A helical minibinder on the strands of a phage coat protein

The binder covers a face of the Leviviricetes coat protein made mostly of beta strands, where charged, polar and hydrophobic side chains lie close together. It is a 92-residue minibinder that meets this surface with its first two helices.

Target sequence: MLTDPQSITINGSAISLPRVSVGDLTATYQSADGSTAIRISHTASGRERSLVRLDQNKIGADPFLSTVSKTYLESIYLVIDRPLNGAGFTDTETSQAIAGFLAYCSVAGFADKVIGFQS

Starting binder sequence: SNYVSAEETEEAIVRYYELQREFLALAAQAEPDAETARLKKEYKALLDEYMDLREEIAENPDHIMTREQYERQLEINRRVRDLVERAAAKLQ

The two are predicted to dock like this:
Amino acid sequence: MLTDPQSITINGSAISLPRVSVGDLTATYQSADGSTAIRISHTASGRERSLVRLDQNKIGADPFLSTVSKTYLESIYLVIDRPLNGAGFTDTETSQAIAGFLAYCSVAGFADKVIGFQS
Amino acid sequence: SNYVSAEETEEAIVRYYELQREFLALAAQAEPDAETARLKKEYKALLDEYMDLREEIAENPDHIMTREQYERQLEINRRVRDLVERAAAKLQ
């Protein structure tokens, strides 16, 4: 079981995420104001699949009616999808691939290019 | 088909977060008594139901709700609205 609370740092600000629910192979961590949440869940039906999802919501101005406020949503997912029972890839190989993939996504400028629809 | 529109999907999810924000704000103002604890416990159960539903929707094409999932979301939203109303009444 992951520690309680969890923390995520976004733009230099640490956000505390207390555990708010625990289910079978699931846990949800949410900031006190509900603006930031992390959900971690697992299934093993045909394949082993793990999900780590960051959800954020905020109130912001309508881009066409600057005096009108709207709620906006954003989600960022990591999905790890593996054969059952360690077939094909060892746990070490998978953890190394996860580390490599996250480092790749973290290269300076990469996120901005993806958000700007560069492939 | 059995799917609602992408617009209906987004609207239902946005409505959930509007209600969640309202509830958490009201609950933060309430006296930390047994009734407030009960409201928060009910909220946590609904949050868990919502998060399970979000995981199901993520398996669908373009993450669009089926009609059945949409109706489940609306029911979750109604139950969170009930919590908002009860929290607001407590503060009066």
């Amino acid at each position: 079981m992951l520690t309680d609370p969890q923390s995520i740092t976004i733009n230099g600000s640490a956000i505390s995420l207390p555990r708010v629910s625990v289910g079978d192979l699931t846990a949800t961590y949410q900031s006190a104001d509900g603006s930031t949440a992390i959900r971690i869940s697992h299934t093993a039906s045909g394949r082993e699949r793990s999900l780590v999802r960051l959800d954020q919501n905020k109130i912001g101005a309508d881009p066409f009616l600057s005096t009108v406020s709207k709620t906006y949503l954003e989600s960022i997912y990591l999905v790890i999808d593996r054969p059952l029972n360690g077939a094909g890839f060892t746990d070490t190989e998978t953890s190394q691939a996860i580390a490599g993939f996250l480092a790749y996504c973290s290269v300076a400028g990469f996120a901005d290019k993806v958000i700007g629809f560069q492939s | 088909s059995n799917y609602v529109s992408a617009e209906e999907t987004e609207e239902a999810i946005v409505r959930y977060y509007e209600l969640q924000r309202e509830f958490l704000a009201l609950a933060a103002q309430a006296e930390p008594d047994a009734e407030t604890a009960r409201l928060k416990k009910e909220y946590k159960a609904l949050l868990d139901e919502y998060m399970d539903l979000r995981e199901e929707i993520a398996e669908n094409p373009d993450h669009i709700m089926t009609r059945e999932q949409y109706e489940r979301q609306l029911e979750i939203n109604r139950r969170v609205r009930d919590l908002v109303e009860r929290a607001a009444a407590k503060l009066q």

Every structure and every verdict on binding here comes from computation rather than measurement. Each mutant is built on, and compared with, the baseline, meaning the best design so far. All substitutions are in the binder.

Mutant 1 combines p.Gln20Arg, p.Asp48Arg and p.Met51Ser. In helix 1, Gln20 hydrogen-bonds to target Gln30 and the Gly34 backbone. In helix 2, Asp48 engages target Ser21 and Arg39, while Met51 rests on target Thr28 and Arg39. The mutant is dropped, with far worse predicted binding. No reliable pose emerges, but replacing a salt-bridging acid with arginine plausibly repels target Arg39, and serine offers little packing surface.

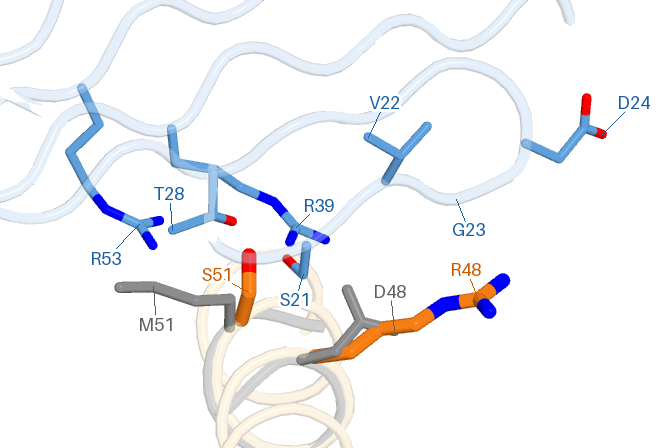
p.Met51Ser and p.Asp48Arg, laid onto the baseline pose near target Ser21, Thr28 and Arg39, with old side chains gray, new ones orange and target residues blue. These views use one predicted model apiece and draw its polar contacts as dashes; the text counts only contacts that most of the models share.

Mutant 2 makes p.Arg21Phe, p.Met51Phe and p.Arg54Phe. Arg21 touches target Ile59 and Thr71, and Met51 covers target Thr28 and Arg39. Arg54, in helix 2, pairs with target Asp55 and hydrogen-bonds to Ser75 and Tyr77, but lies near the like-charged Arg53. Together the substitutions greatly impair predicted binding. The model finds no convincing placement; perhaps three rings without polar groups suit this partly charged surface poorly.

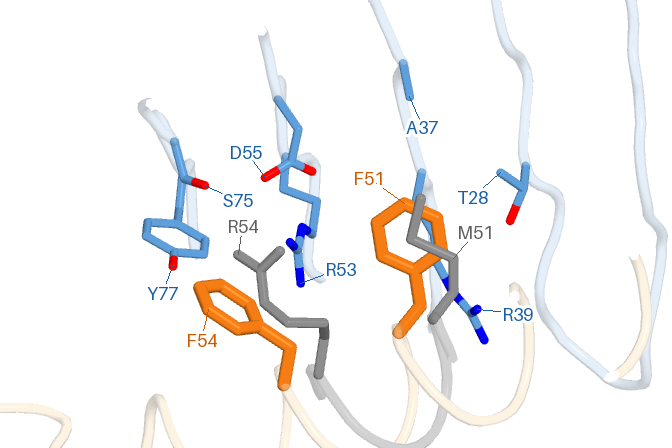
p.Met51Phe and p.Arg54Phe with target Thr28, Arg39, Arg53, Asp55 and Tyr77.

Mutant 3 introduces p.Lys44Tyr, p.Arg54Asn and p.Ala58Val along helix 2. Lys44 lies against target Val20, Arg54 sits between the opposite charges of target Arg53 and Asp55, and Ala58 grazes target Tyr77. Modelled in complex, the mutant seems a stronger binder and becomes the baseline. Tyr44 and Val58 keep their predecessors' contacts. Asn54 hydrogen-bonds to target Arg53 and Tyr77, and binder Glu55 gains a salt bridge to Arg53. Relief of charge repulsion is a likely contributor, although no substitution is tested alone.

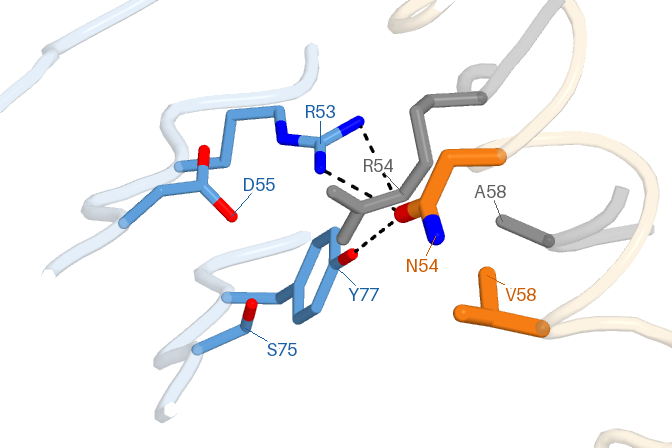
p.Arg54Asn and p.Ala58Val with target Arg53, Asp55, Ser75 and Tyr77.

Mutant 4 pairs p.Arg21Asn with p.Ile57Val. Arg21 hydrogen-bonds to target Asn57 and Thr71 and leans on Ile59; binder Ile57 has no lasting target contact. The predicted effect on affinity is beneficial, and both substitutions enter the baseline. Asn21 keeps only the bond to target Asn57, Val57 stays off the interface, and binder Val14 leaves target Thr71. These contacts do not explain the gain, though a shorter side chain has less freedom to lose on binding.

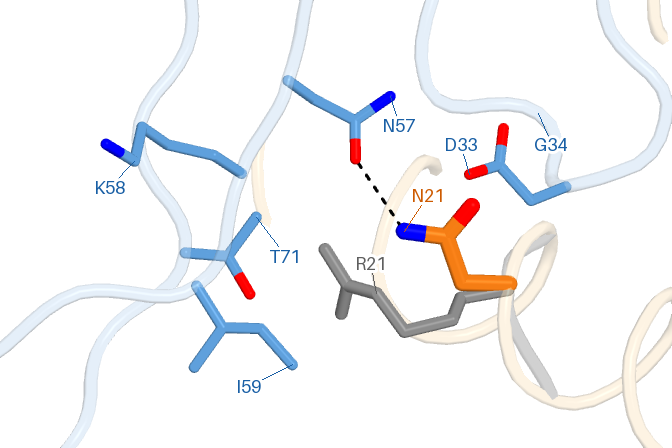
p.Arg21Asn with target Asn57, Ile59 and Thr71.

Mutant 5 contains p.Asn2Ser, p.Ala45Arg and p.Asn54Arg. Neither Asn2, in a loop, nor Ala45, in helix 2, steadily touches the target; Asn54 bonds to target Arg53 and Tyr77. Carrying these, the binder is predicted to be far weaker than the baseline. Arg54 bonds to target Ser75 but again puts positive charge beside Arg53. Since the other two positions still make no contact, repulsion at 54 is the leading suspect, consistent with mutant 3.

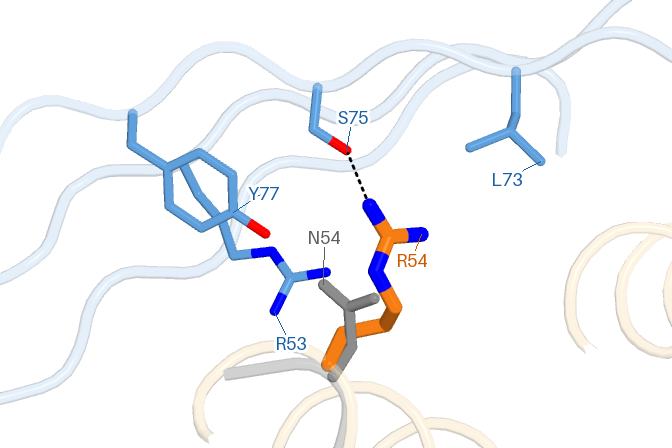
p.Asn54Arg with target Arg53, Ser75 and Tyr77.

Mutant 6 brings p.Tyr44Trp, p.Asp48Tyr and p.Asn54Glu. Tyr44 covers target Val20, Asp48 bonds to target Ser21, Thr28 and Arg39, and Asn54 to target Arg53 and Tyr77. Binding is expected to be much looser than the baseline's. With no trustworthy pose, the cause is conjectural: a salt bridge to Arg39 is removed, and two enlarged side chains a helical turn apart may crowd the strands.

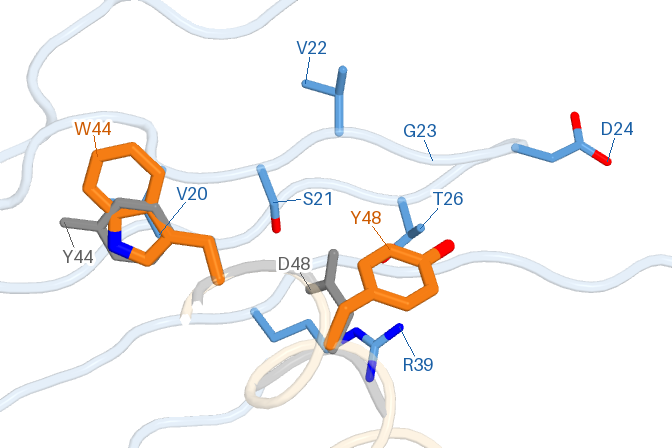
p.Asp48Tyr and p.Tyr44Trp with target Val20, Ser21 and Arg39.

Mutant 7 pairs p.Glu55Asp with p.Glu59Phe in helix 2. Glu55 forms salt bridges with target Arg39 and Arg53 and touches Leu51; Glu59 pairs with target Arg49. The prediction is essentially no gain and no loss, so the baseline stays. The binder's Asp55 keeps both bridges and bonds to target Ser41, while Phe59 settles against target Arg49 and Val79. Charge is conserved at 55, and packing may compensate for the lost ion pair at 59.

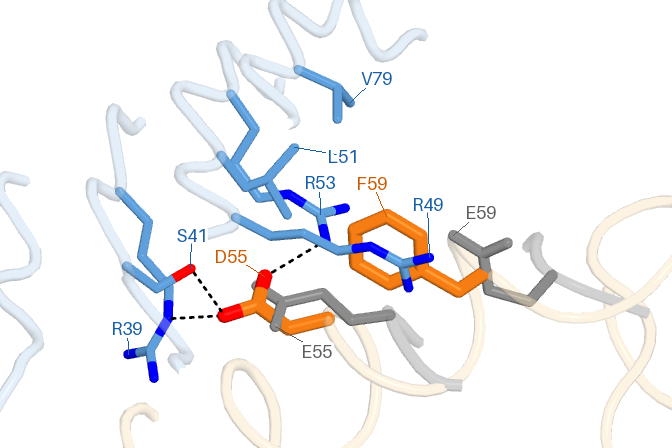
p.Glu55Asp and p.Glu59Phe with target Arg39, Arg49, Arg53 and Val79.

Mutant 8 tests p.Asn54His and p.Glu55Asn. Asn54 bonds to target Arg53 and Tyr77, and Glu55 bridges target Arg39 and Arg53. The pair impairs predicted binding and is discarded. His54 only brushes Arg53, while Asn55 still touches target Leu51 and hydrogen-bonds to Arg53. A neutral amide probably cannot replace a carboxylate between two arginines, though the bonds lost at 54 may matter too.

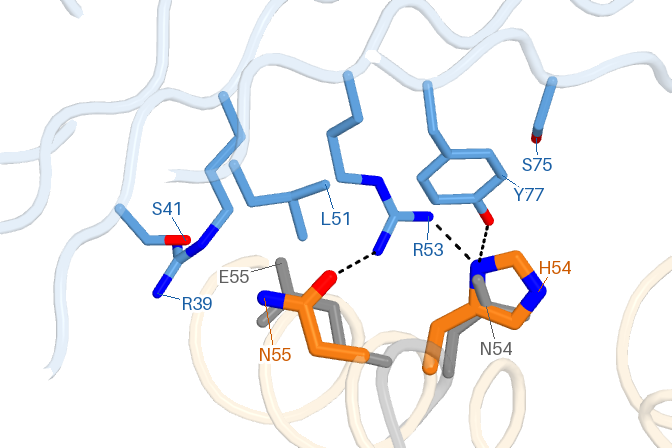
p.Glu55Asn and p.Asn54His with target Arg39, Leu51, Arg53 and Tyr77.

Mutant 9 makes p.Leu47Phe, p.Asp48Gln and p.Glu55Gln. Leu47, in helix 2, skims target Val20, Thr28 and Gln30, while both acids pair with target Arg39, and Glu55 also with Arg53. In the modelled complex, this seems a weaker binder. Phe47 packs more fully on the same three residues, but Gln48 merely rests on target Ser21 and Gln55 on target Leu51. The extra packing apparently fails to repay the lost salt bridges.

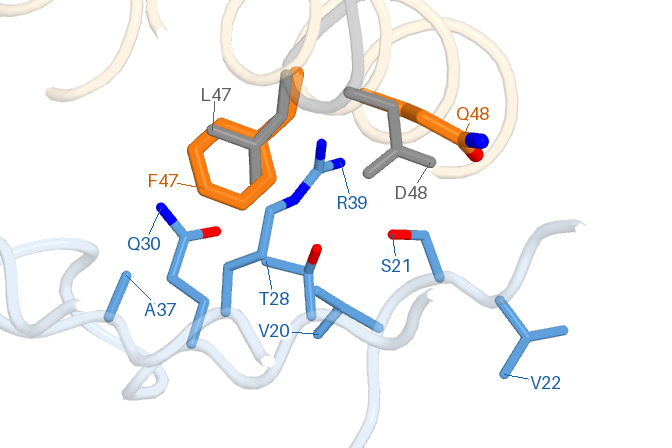
p.Asp48Gln and p.Leu47Phe with target Val20, Ser21, Thr28, Gln30 and Arg39.

Mutant 10 combines p.Glu18Gln, p.Tyr44Met and p.Leu47His. Glu18, in helix 1, grazes target Thr71; Tyr44 sits on target Val20, with Leu47 lightly touching it and its neighbours Thr28 and Gln30. The expected effect on affinity is strongly detrimental. No dependable pose is available to explain this, although a polar histidine may fit badly near the valine.

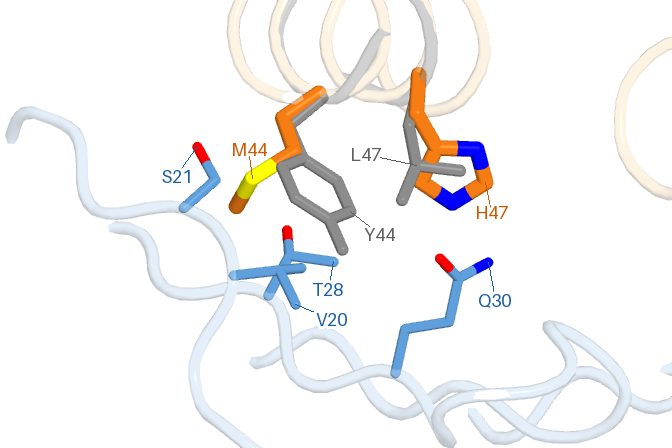
p.Tyr44Met and p.Leu47His, laid onto the baseline pose near target Val20, Thr28 and Gln30.

Mutant 11 pairs p.Tyr44His with p.Glu55Val. Tyr44 covers target Val20, and Glu55 engages target Arg39, Arg53 and Leu51. With these substitutions, the binder is predicted to be much weaker than the baseline. His44 stays on Val20 and adds a hydrogen bond to its backbone. Val55 retains only the Leu51 contact, so leaving two arginines without this acidic partner is the likelier cause.

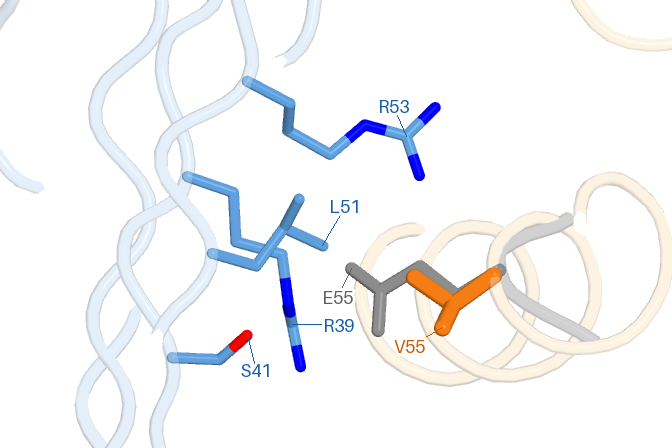
p.Glu55Val with target Arg39, Ser41, Leu51 and Arg53.

Mutant 12 introduces p.Glu18Asp, p.Leu24Met and p.Val58Thr. The old contacts are all light: Glu18 with target Thr71, Leu24 in helix 1 with target Gln30 and the Ala32–Gly34 loop, and Val58 with target Tyr77. The model points to looser binding than the baseline's. Yet Asp18 bonds to Thr71, Thr58 packs on Tyr77, and Met24 additionally grazes target Ser31. The contacts leave this loss unexplained, though aspartate and threonine are generally modest helix formers.

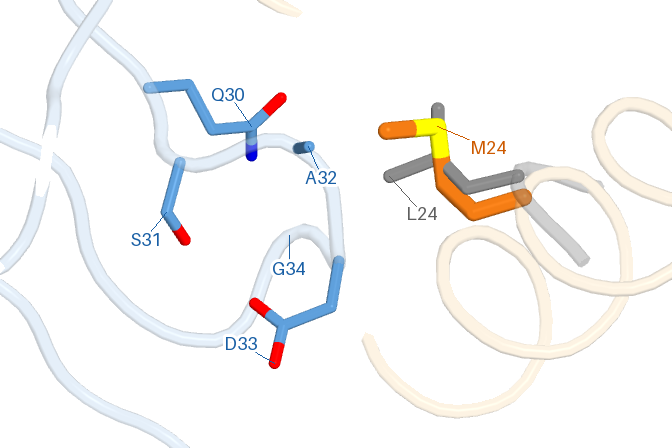
p.Leu24Met with target Gln30, Ser31, Ala32, Asp33 and Gly34.

Mutant 13 contains p.Glu18Ala, p.Leu47Gln and p.Glu59Asp. Glu18 brushes target Thr71, Leu47 skims target Val20, Thr28 and Gln30, and Glu59 pairs with target Arg49. The mutant is set aside, its predicted binding far worse. Ala18 and Asp59 preserve the old contacts, whereas Gln47 bonds to Gln30 and binder Tyr43 stops doing so. A polar group at 47 may be unwelcome, as suspected in mutant 10, but the contacts hardly account for so large a fall.

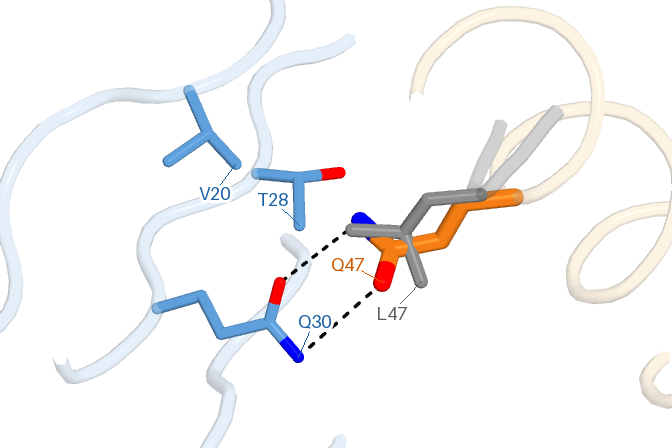
p.Leu47Gln with target Val20, Thr28 and Gln30.

Mutant 14 brings p.Gln20Asn, p.Leu47Ala and p.Glu55Arg. Gln20 bonds to target Gln30 and Gly34, Leu47 lies lightly over target Thr28 and its neighbours, and Glu55 bridges target Arg39 and Arg53. The combination severely impairs predicted binding. Its pose is uncertain, but a positive charge between two arginines should be repelled, and the shorter side chains at 20 and 47 may not reach their partners.

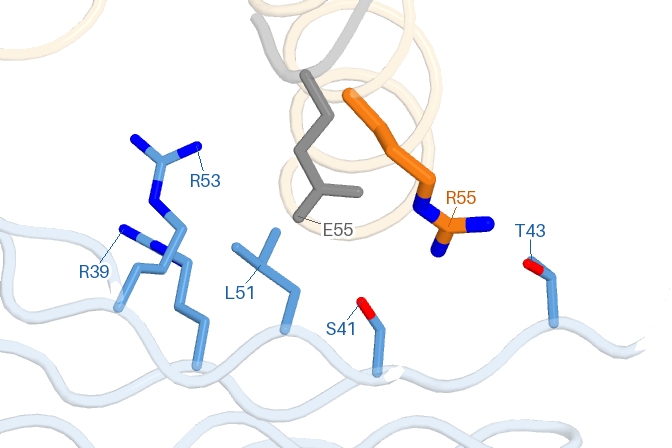
p.Glu55Arg with target Arg39, Ser41, Leu51 and Arg53.

Mutant 15 makes p.Val14Glu, p.Asp48Asn and p.Asp52Asn. Val14, in helix 1, rests on target Leu73, and both helix 2 aspartates form salt bridges with target Arg39. Modelled on the target, it appears to be a weaker binder. Glu14 exchanges its hydrophobic contact for a salt bridge to target Lys70, and both asparagines hydrogen-bond to Arg39. Because asparagine preserves aspartate's shape, this suggests that charge itself matters, although the change at 14 confounds the comparison.

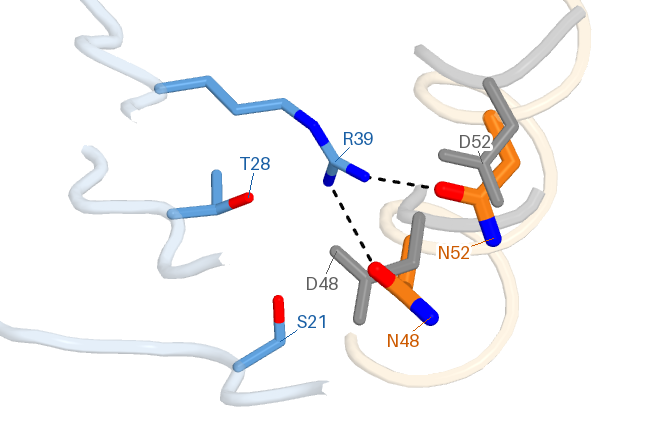
p.Asp48Asn and p.Asp52Asn with target Ser21, Thr28 and Arg39.

Mutant 16 tests p.Tyr17Phe, p.Tyr44Glu and p.Leu47Met. Tyr17, in helix 1, lies against target Asn57 and Leu73, while Tyr44 and, more lightly, Leu47 touch target Val20. The computed effect on affinity is highly detrimental. The binder cannot be placed with assurance. The least conservative substitution, a carboxylate replacing the ring over Val20, is a reasonable but unproven cause.

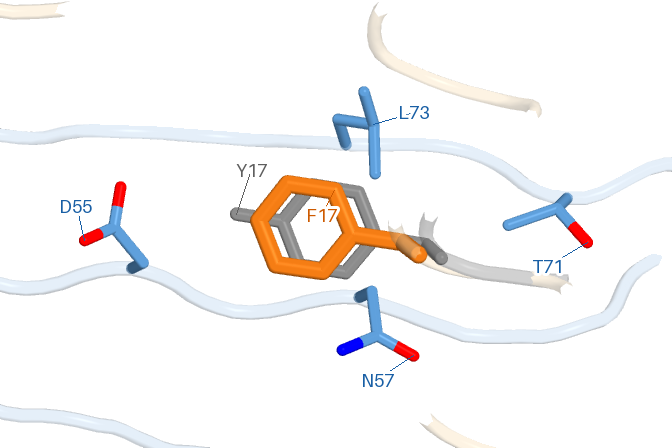
p.Tyr17Phe with target Asp55, Asn57, Thr71 and Leu73.

Mutant 17 combines p.Ile13Leu, p.Tyr43Gln and p.Met51Tyr. Ile13, in helix 1, touches target Leu73, and Tyr43, in helix 2, bonds to target Gln30. Met51 covers target Thr28 and Arg39 and makes a backbone hydrogen bond with Arg53. So altered, the binder is predicted to be stronger, and all three substitutions join the baseline. Leu13 only grazes Leu73 and Gln43 loses steady contact, but Tyr51 spreads across target Thr28, Arg39, Arg53 and Asp55, hydrogen-bonding to the last. This broad ring with a polar tip is the probable source of the gain.

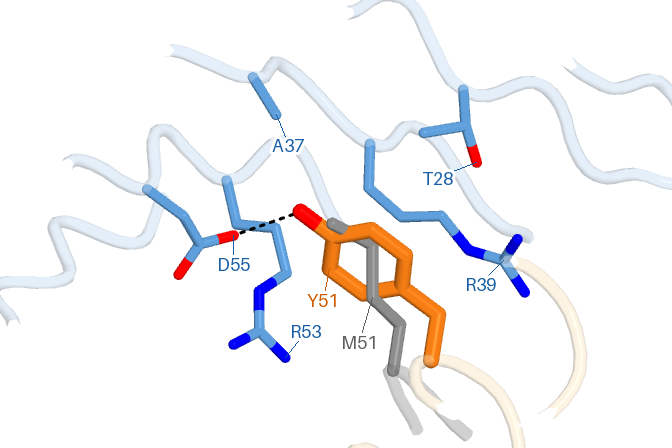
p.Met51Tyr with target Thr28, Arg39, Arg53 and Asp55.

Mutant 18 pairs p.Tyr51Phe with p.Glu55Asp. Tyr51 spans the strands and bonds to target Asp55; binder Glu55 engages target Arg39, Ser41 and Leu51. Binding is expected to be far looser, so the baseline stands. Phe51 keeps the packing, adding target Ala37, but has no hydroxyl to offer. The binder's Asp55 now pairs with target Arg53 instead of Arg39. Since p.Glu55Asp is tolerated in mutant 7, the missing hydroxyl is the stronger suspect, although the backgrounds differ.

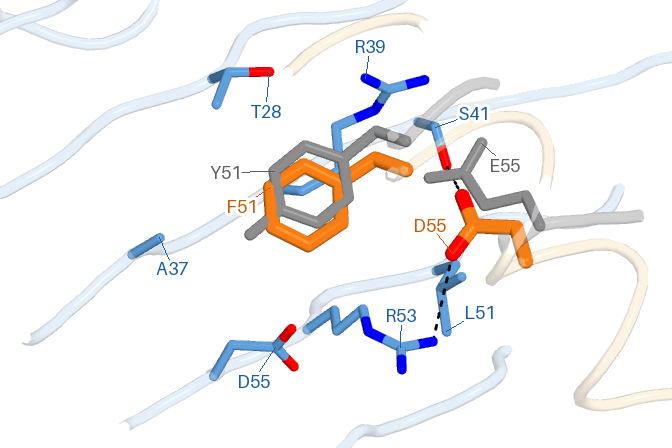
p.Tyr51Phe and p.Glu55Asp with target Thr28, Ala37, Arg39, Arg53 and Asp55.

The best design overall is mutant 17, which accumulates p.Ile13Leu, p.Arg21Asn, p.Tyr43Gln, p.Lys44Tyr, p.Met51Tyr, p.Arg54Asn, p.Ile57Val and p.Ala58Val. Its interface is confidently modelled, and its predicted binding is far better than the starting design's.

Final binder sequence: SNYVSAEETEEALVRYYELQNEFLALAAQAEPDAETARLKKEQYALLDEYYDLNEEVVENPDHIMTREQYERQLEINRRVRDLVERAAAKLQ

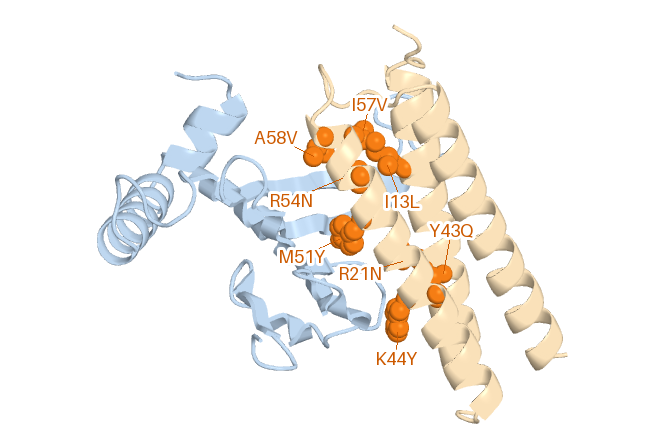
The whole final complex, with the target pale blue, the binder pale orange and side chains that differ from the start shown as orange spheres.

For this target, the predictions favor a helix 2 that answers the exposed arginines with acids: binder positions 48, 52 and 55 for target Arg39, and 59 for target Arg49, where phenylalanine may also serve. They favor tyrosine at 51, packing across the strands and bonding to target Asp55, and a small neutral hydrogen-bonding residue, asparagine, at 54 beside target Arg53. Around this centre, binder Tyr44, Leu47 and Val58 supply nonpolar surface for target Val20, Thr28 and Tyr77. In helix 1, Val14 and Tyr17 cover target Leu73, while the amides of Gln20 and Asn21 meet target Gln30 and Asn57.

With the caution that substitutions are always tested in groups, the predictions disfavor positive charge at binder positions 48, 54 and 55, neutralizing the acids that face target Arg39, polar residues at 47, and a ring at 51 without its hydroxyl.